The target is an HTH hxlR-type domain-containing protein from Methanobacteriaceae.

Target sequence: MTLNPRKLEYYERKYERNPVEEAVKYLSNKWTLHILRDLFLGKCRFNEFNANRKSLDNKSLSRCLKTMENNGLIYKVIDENDSRNTQYFLTDKGRSFNRVFYELLLFAIENDEDNEFYSDYEKDELKEMYKEILEIA

Starting nanobody, numbered sequentially along the chain: QVQLQESGGGLVQPGGSLRLSCAASGSDGSLIIMGWYRQAPGKQRELVAAILEKGYAHYADSVKGRFTISRDNAKNTVYLQMNSLKPEDTAVYYCTAVPENSQVLYWGQGTQVTVSS

A model of the two together, with the target as the first chain:
């Protein structure tokens, strides 16, 4: 298929939207990717998401979780008898971020120039670990 | 109103296996999450495993590799296969379910699992 740039402009004018920009709204909170990773790792409780994260205070975490819930990325599961038992799980929409998350990882390690942070071996290991965590075939 | 009925609990020796089942009735729509909690004497209830409608499963760290959760959506039934049981697994096991629209946990009555030599 040959790309026709004028057809792309036509779709953007016709619908008054850019589909990639619309998708970016799901990442508007800077903590969203950190929380998504934790959810893929099987964490589900509020205090698990802010463990070992000095700059993520409770107010910021609450806002991020609320935004993610409002955007349909997570279920908030309420135990009416014990509020400490509130849990969070990925929706089908939220889980569909698995490949987006993986491509962000690939971008990061491909641009770790001169292996500033990771050796070539460690980069390969990260790819395989994240394939398993994100359930990518 | 979702009603949950557990079965399959009992007494087993360390290293043994049990399979818990839980049937749900009374739901007007899909159950987005079904799962199992447990409560040992003197302890808080803890999540053991949960499974989403499409089969994605979550496990507590203490049971990973030993327990397998599964569900049969046609029967609205969730299962917990418990292998390599330890005395620390002794607890009352509660079935749970979450309807799509309310997102509130419903609870079964519980079934006792005892792991003792």
């Amino acid at each position: 298929m040959t790309l026709n740039p004028r057809k792309l402009e036509y779709y953007e004018r016709k619908y008054e939207r850019n589909p990639v920009e619309e998708a970016v709204k799901y990442l508007s909170n800077k903590w969203t990717l950190h929380i998504l990773r934790d959810l893929f790792l099987g964490k589900c409780r509020f205090n698990e998401f802010n463990a070992n994260r000095k700059s993520l205070d409770n107010k910021s975490l609450s806002r991020c979780l609320k935004t993610m819930e409002n955007n349909g990325l997570i279920y908030k599961v309420i135990d009416e008898n014990d509020s400490r038992n509130t849990q969070y799980f990925l929706t089908d929409k939220g889980r569909s971020f698995n490949r987006v998350f993986y491509e962000l990882l690939l971008f990061a390690i491909e641009n770790d120039e001169d292996n500033e942070f990771y050796s070539d071996y460690e980069k390969d290991e990260l790819k395989e670990m994240y394939k398993e965590i994100l359930e990518i075939a | 109103q979702v009603q949950l009925q557990e079965s399959g609990g009992g007494l087993v020796q360390p290293g043994g296996s049990l399979r818990l089942s839980c049937a749900a009735s009374g739901s007007d729509g899909s159950l987005i999450i079904m799962g199992w909690y447990r409560q040992a004497p003197g302890k808080q209830r803890e999540l053991v495993a949960a499974i989403l409608e499409k089969g994605y499963a979550h496990y507590a760290d203490s049971v990973k590799g030993r327990f397998t959760i599964s569900r049969d959506n046609a029967k609205n039934t969730v299962y917990l296969q418990m292998n390599s049981l330890k005395p620390e697994d002794t607890a009352v096991y509660y079935c749970t379910a979450v309807p799509e629209n309310s997102q509130v946990l419903y609870w079964g009555q519980g079934t006792q699992v005892t792991v003792s030599s």

Structures and outcomes alike are computed rather than measured, with each effect judged by comparing how predicted interfaces score.

Round 1 makes two substitutions in the starting nanobody, H58Q in CDR2 and Q103R in CDR3. H58 rests against target F89, and Q103 forms a backbone-to-backbone hydrogen bond with target I78. The pair is predicted to be beneficial, and this design becomes the template. Q58 leaves F89, touching target G42 and hydrogen-bonding to the backbone of target L39. R103 keeps the backbone bond and adds contact with target Y75, whose ring suits the long arginine side chain. Binder L47 and Y56 lose contact with target Q87 and E135, respectively. Either substitution could account for the gain.

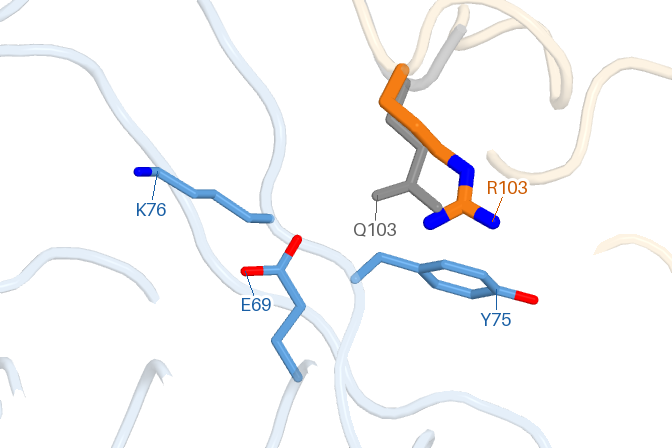
Q103R beside target E69, Y75 and K76, with the old side chain in gray, the new one in orange and the target's residues in blue. Throughout, dashed lines are the polar contacts of just the one model drawn; the description keeps to bonds found in a majority of the models.

Round 2 tries L105M in CDR3, where the leucine lies against target V77 and pairs its backbone with target I78. Predicted affinity rises, and M105 joins the template. Methionine retains both interactions, reaches target F89 and adds a backbone hydrogen bond with target E80. Its flexible, nonpolar chain may fit well between V77 and F89. The gain could also come partly from CDR2, where L52 now meets target D92 and Q58 both touches target L90 and hydrogen-bonds to its backbone.

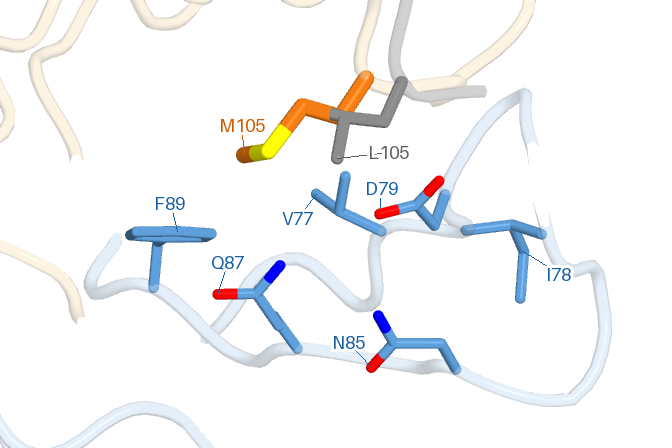
L105M among target V77, I78, D79, N85, Q87 and F89.

Round 3 tests V104R, replacing a CDR3 valine that sits against target E80. The variant is a poorer predicted binder and is set aside. Despite its positive charge, R104 forms no salt bridge with E80 and only grazes that residue, V77 and I78. Hydrogen bonds involving the backbone also disappear between binder W107, Y59 and D61 and target E80, G42 and L41, respectively. A compact nonpolar group probably sits more securely here than a long charged one.

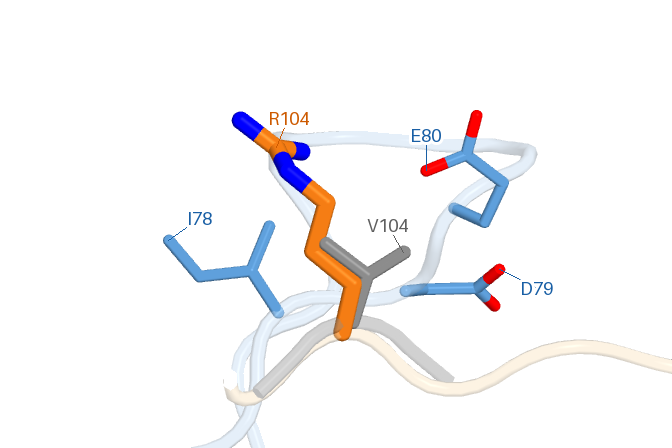
V104R near target I78, D79 and E80.

Round 4 changes the same valine, with its contact to target E80, by V104I. This is predicted to be neutral, so the template keeps valine. Isoleucine leans on E80 just as valine does, and its extra carbon seems to add little. The contacts of binder L52 with target D92 and binder Q58 with target L90 vanish at no evident cost, suggesting that they are dispensable.

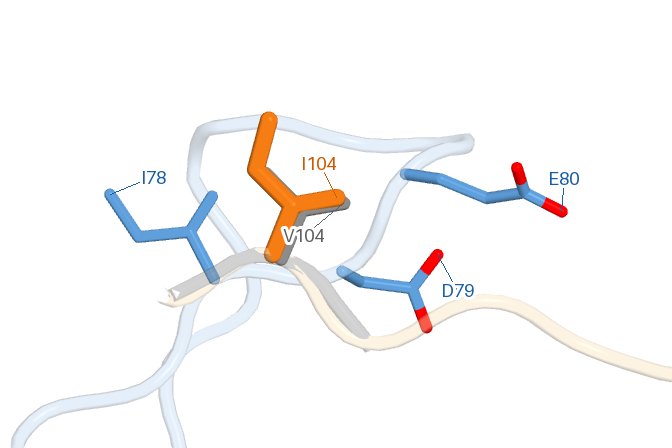
V104I next to target I78, D79 and E80.

Round 5 introduces L52I in CDR2, where the leucine touches T91 and D92 of the target. Predicted affinity holds steady, and the substitution is not kept. I52 stays against D92 but gives up T91, while a hydrogen bond involving the backbone appears between binder R45 and target R45. The site apparently accepts either shape of aliphatic side chain.

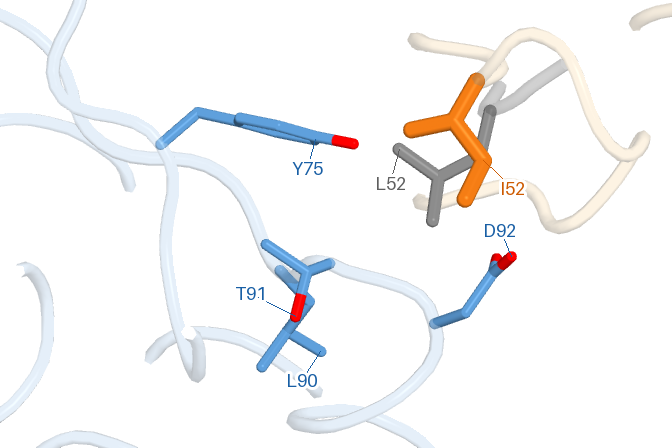
L52I with target Y75, L90, T91 and D92.

Round 6 makes I33F in CDR1. The isoleucine bridges two aromatic residues of the target, Y75 and F89. The substitution is predicted to be deleterious and is dropped. F33 touches F89 but not Y75. Binder A50 loses F89, and binder Q58 shifts from target L90 to G42. A rigid ring is probably too bulky for the space isoleucine fills, and may disturb its neighbors.

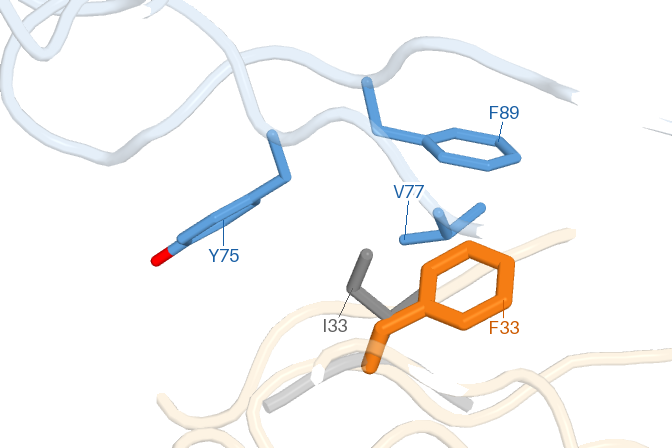
I33F facing target Y75, V77 and F89.

Round 7 tests R103F, at the arginine that lies along target Y75 and shares a backbone hydrogen bond with target I78. By the score, this design is inferior to the template, and arginine stays. F103 preserves both interactions, so the local contacts do not explain the result. Binder Q58 loses target L90, but that was harmless in round 4. Arginine's charge or flexibility may offer something the ring lacks.

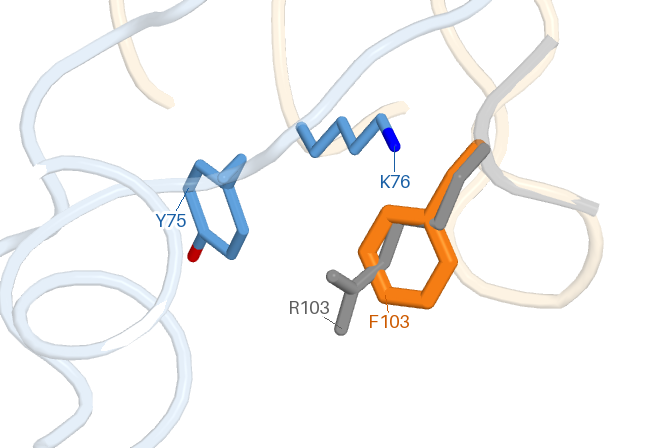
R103F beside target Y75 and K76.

Round 8 tries M105Q. The methionine contacts target V77 and F89, and its backbone bonds to target I78 and E80. Predicted affinity falls, leaving the template unchanged. Q105 keeps the backbone bonds and gains a hydrogen bond to target Q87, but lets go of V77 and F89. Binder Q58 and D61 also lose their links to target L90 and L41. The likely lesson is that a polar amide suits this hydrophobic patch poorly, even when it finds a bonding partner.

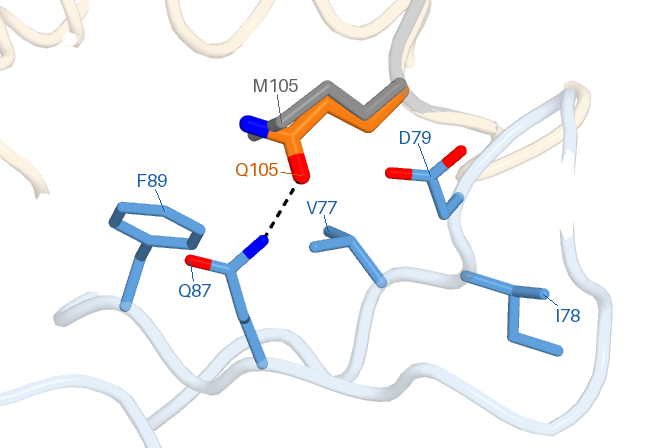
M105Q among target V77, I78, D79, Q87 and F89.

Round 9 makes K54S in CDR2, where the lysine rests on target D92 and forms a salt bridge with it. The change is expected to enhance affinity, and S54 enters the template. Serine hydrogen-bonds to D92 instead. Exposed salt bridges are often worth little, and a short side chain may engage the aspartate with less loss of freedom. Binder Y56 no longer touches D92, and binder Q58 and Y59 lose hydrogen bonds to the backbone of target L90 and G42.

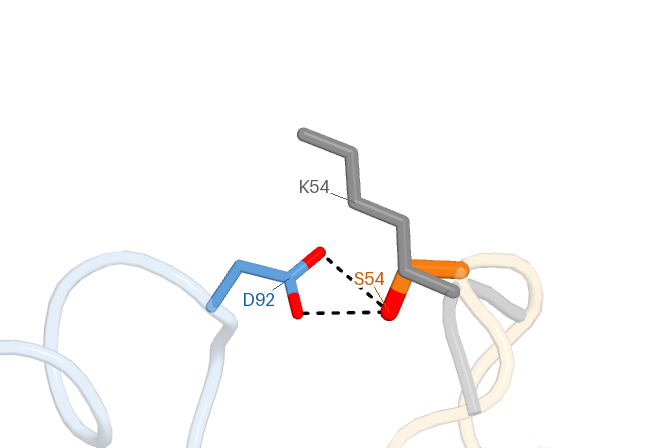
K54S next to target D92.

Round 10 combines A57N in CDR2 with M105S. A57 only brushes target E135, whereas M105 contacts target V77 and F89 and pairs its backbone with I78 and E80. Predicted affinity falls sharply, and neither substitution is retained. N57 remains marginal. S105 keeps the backbone pairing and adds a hydrogen bond to the backbone of I78, but touches neither V77 nor F89. Given round 8, a polar residue at 105 is the likelier cause, although A57N cannot be excluded.

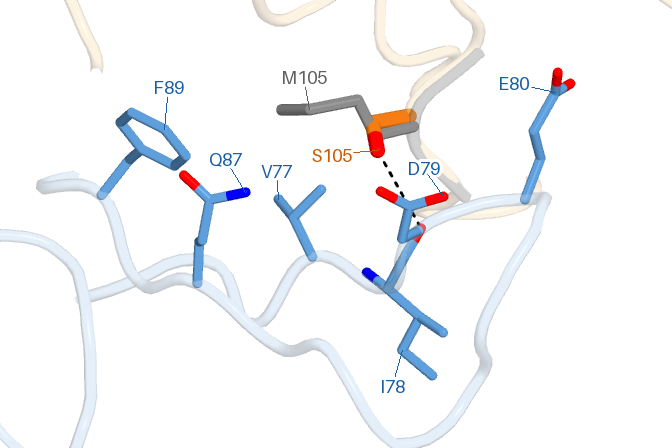
M105S with target V77, I78, D79, E80, Q87 and F89.

Round 11 introduces S30R in CDR1, where the serine has no consistent contact with the target. The predicted effect is neutral, and the template stands. Arginine finds no stable partner either, which probably explains why the added size and charge make no difference.

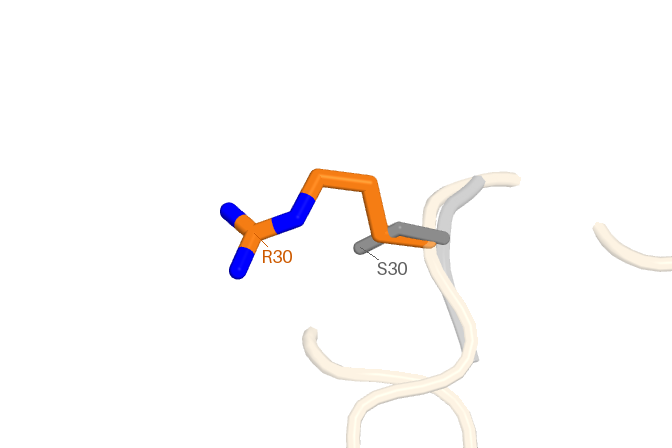
S30R, with no target residue close enough to be drawn.

Round 12 brings together D28T in CDR1 and S102T, V104I and M105L in CDR3. D28 and S102 have no lasting target contacts, V104 touches target E80, and M105 holds target V77 and F89 along with its backbone bonds. The design is comparable to the template by the score and is not adopted. Both threonines stay clear of the target, and I104 keeps E80. L105 retains the backbone bonds to I78 and E80 but loses V77 and F89. Those two contacts may therefore matter less than having a flexible or aliphatic nonpolar residue here, or the other substitutions may offset the loss. Methionine's advantage in round 2 seems to depend on context.

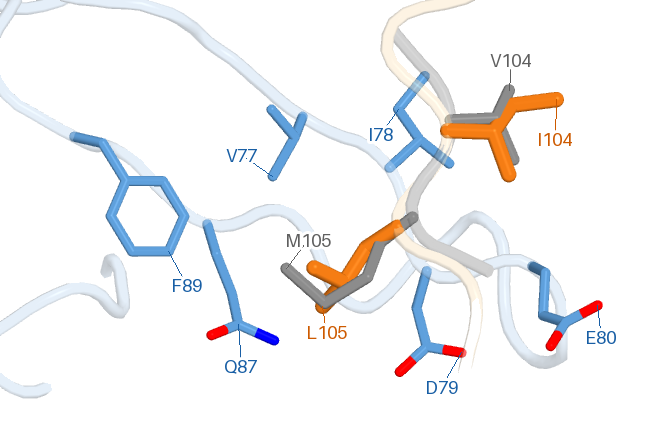
M105L and V104I near target V77, I78, D79, E80, Q87 and F89.

Round 13 tests V104I alone, now in the template carrying S54, where the valine still rests on target E80. Predicted affinity is essentially unchanged, and valine remains. I104 makes the same contact, so the two branched residues again look interchangeable.

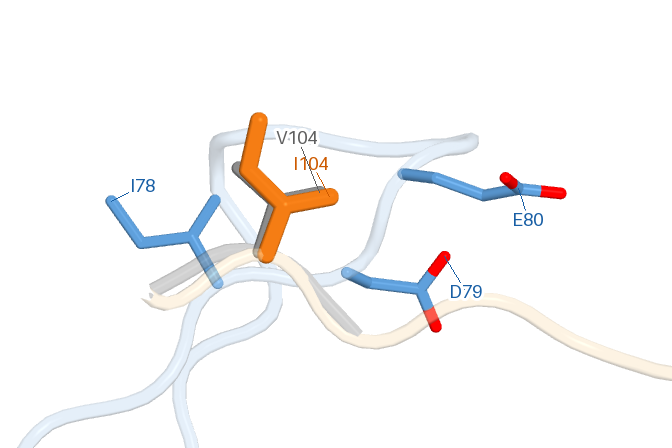
V104I beside target I78, D79 and E80.

Round 14 combines G29D and S30R in CDR1, A50I in CDR2 and V104I in CDR3. G29 and S30 lack stable target contacts, while A50 touches target F89 and V104 touches target E80. The result is a better predicted binder, and all four substitutions pass into the template. D29 and R30 remain without partners, I50 and I104 keep their predecessors' contacts, and binder L47 loses target C44 and F89. S30R and V104I are each neutral alone, which points toward A50I, G29D or a joint effect. Isoleucine could cover the F89 ring more fully than alanine, but no variant isolates this.

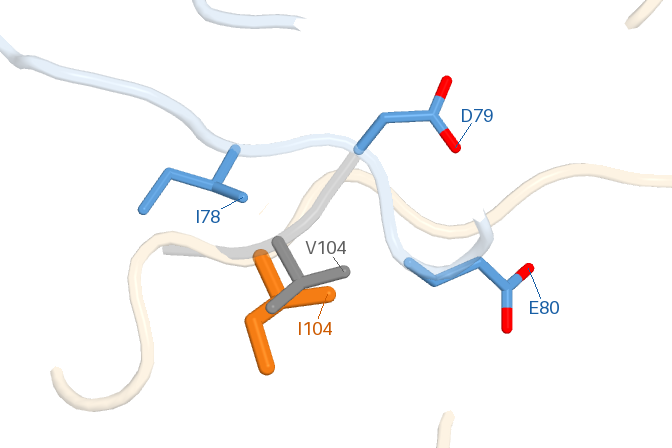
V104I, one of this round's four substitutions, with target I78, D79 and E80.

Round 15 makes I33V, Y56F, R103S and M105Y across the three CDRs. In the template, I33 spans target Y75 and F89, and Y56 lies against target R95. R103 touches target Y75, M105 touches target V77 and F89, and both pair with the target's backbone. The combination is expected to reduce affinity greatly and is discarded. The nanobody adopts a different pose, in which V33 keeps only Y75 and F56 merely skims it. S103 moves to target K66, E69 and N70, and Y105 to target K76 and I78, with the original backbone pairing gone. Altering several interface residues at once probably undermines the original fit, and no single one can be blamed.

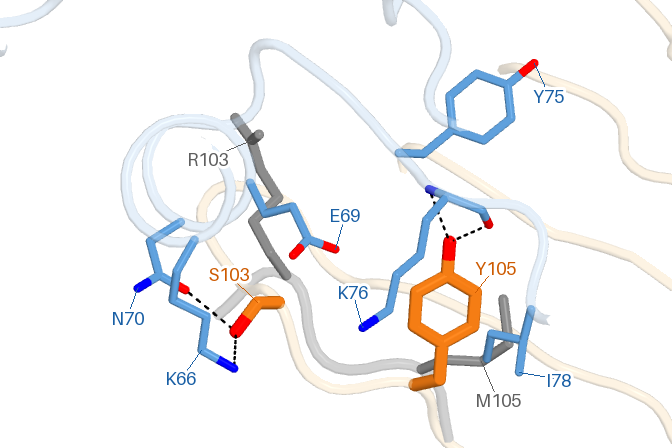
M105Y and R103S near target K66, E69, N70, Y75, K76 and I78, with the old binder laid onto the new pose.

The best design is the template from round 14, carrying G29D, S30R, A50I, K54S, H58Q, Q103R, V104I and L105M. It is a far better predicted binder than the starting nanobody, and its interface is modelled with confidence.

Final sequence: QVQLQESGGGLVQPGGSLRLSCAASGSDDRLIIMGWYRQAPGKQRELVAIILESGYAQYADSVKGRFTISRDNAKNTVYLQMNSLKPEDTAVYYCTAVPENSRIMYWGQGTQVTVSS

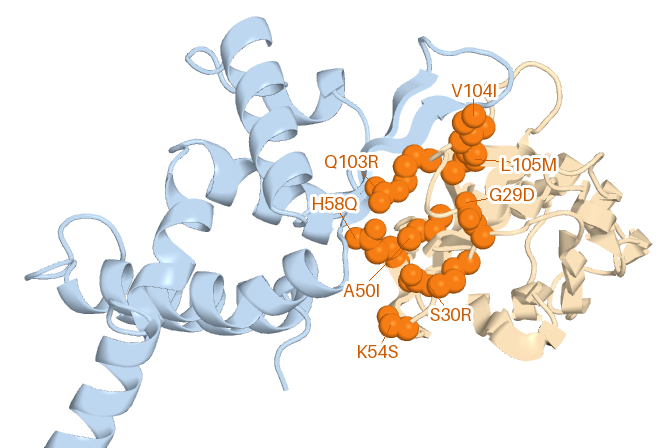
The whole final complex, with the target in pale blue, the binder in pale orange and the side chains that differ from the start as orange spheres.

The predictions favor a binder that covers the target's strand residues Y75, V77 and F89 with nonpolar side chains while pairing its CDR3 backbone with target I78 and E80. Binder I32, I33, I50, V98 and M105 supply that cover. Position 33 favors isoleucine over phenylalanine, and 105 favors methionine, with leucine tolerated in one combination. Arginine outperforms phenylalanine at 103, alongside target Y75. Valine or isoleucine serves at 104, against target E80, with binder Y106 and W107 adding contacts around target D79 and E80.

Around this core, the predictions favor a small hydrogen-bonding serine at 54 over lysine for target D92, and accept leucine or isoleucine at 52. Binder Y37 and Q58 hydrogen-bond to target Q87 and the L39 backbone, and Y56 rests on target R95, though none of these is tested alone. The predictions disfavor phenylalanine at 33 or 103, arginine at 104, and polar side chains at 105, even those that gain a hydrogen bond.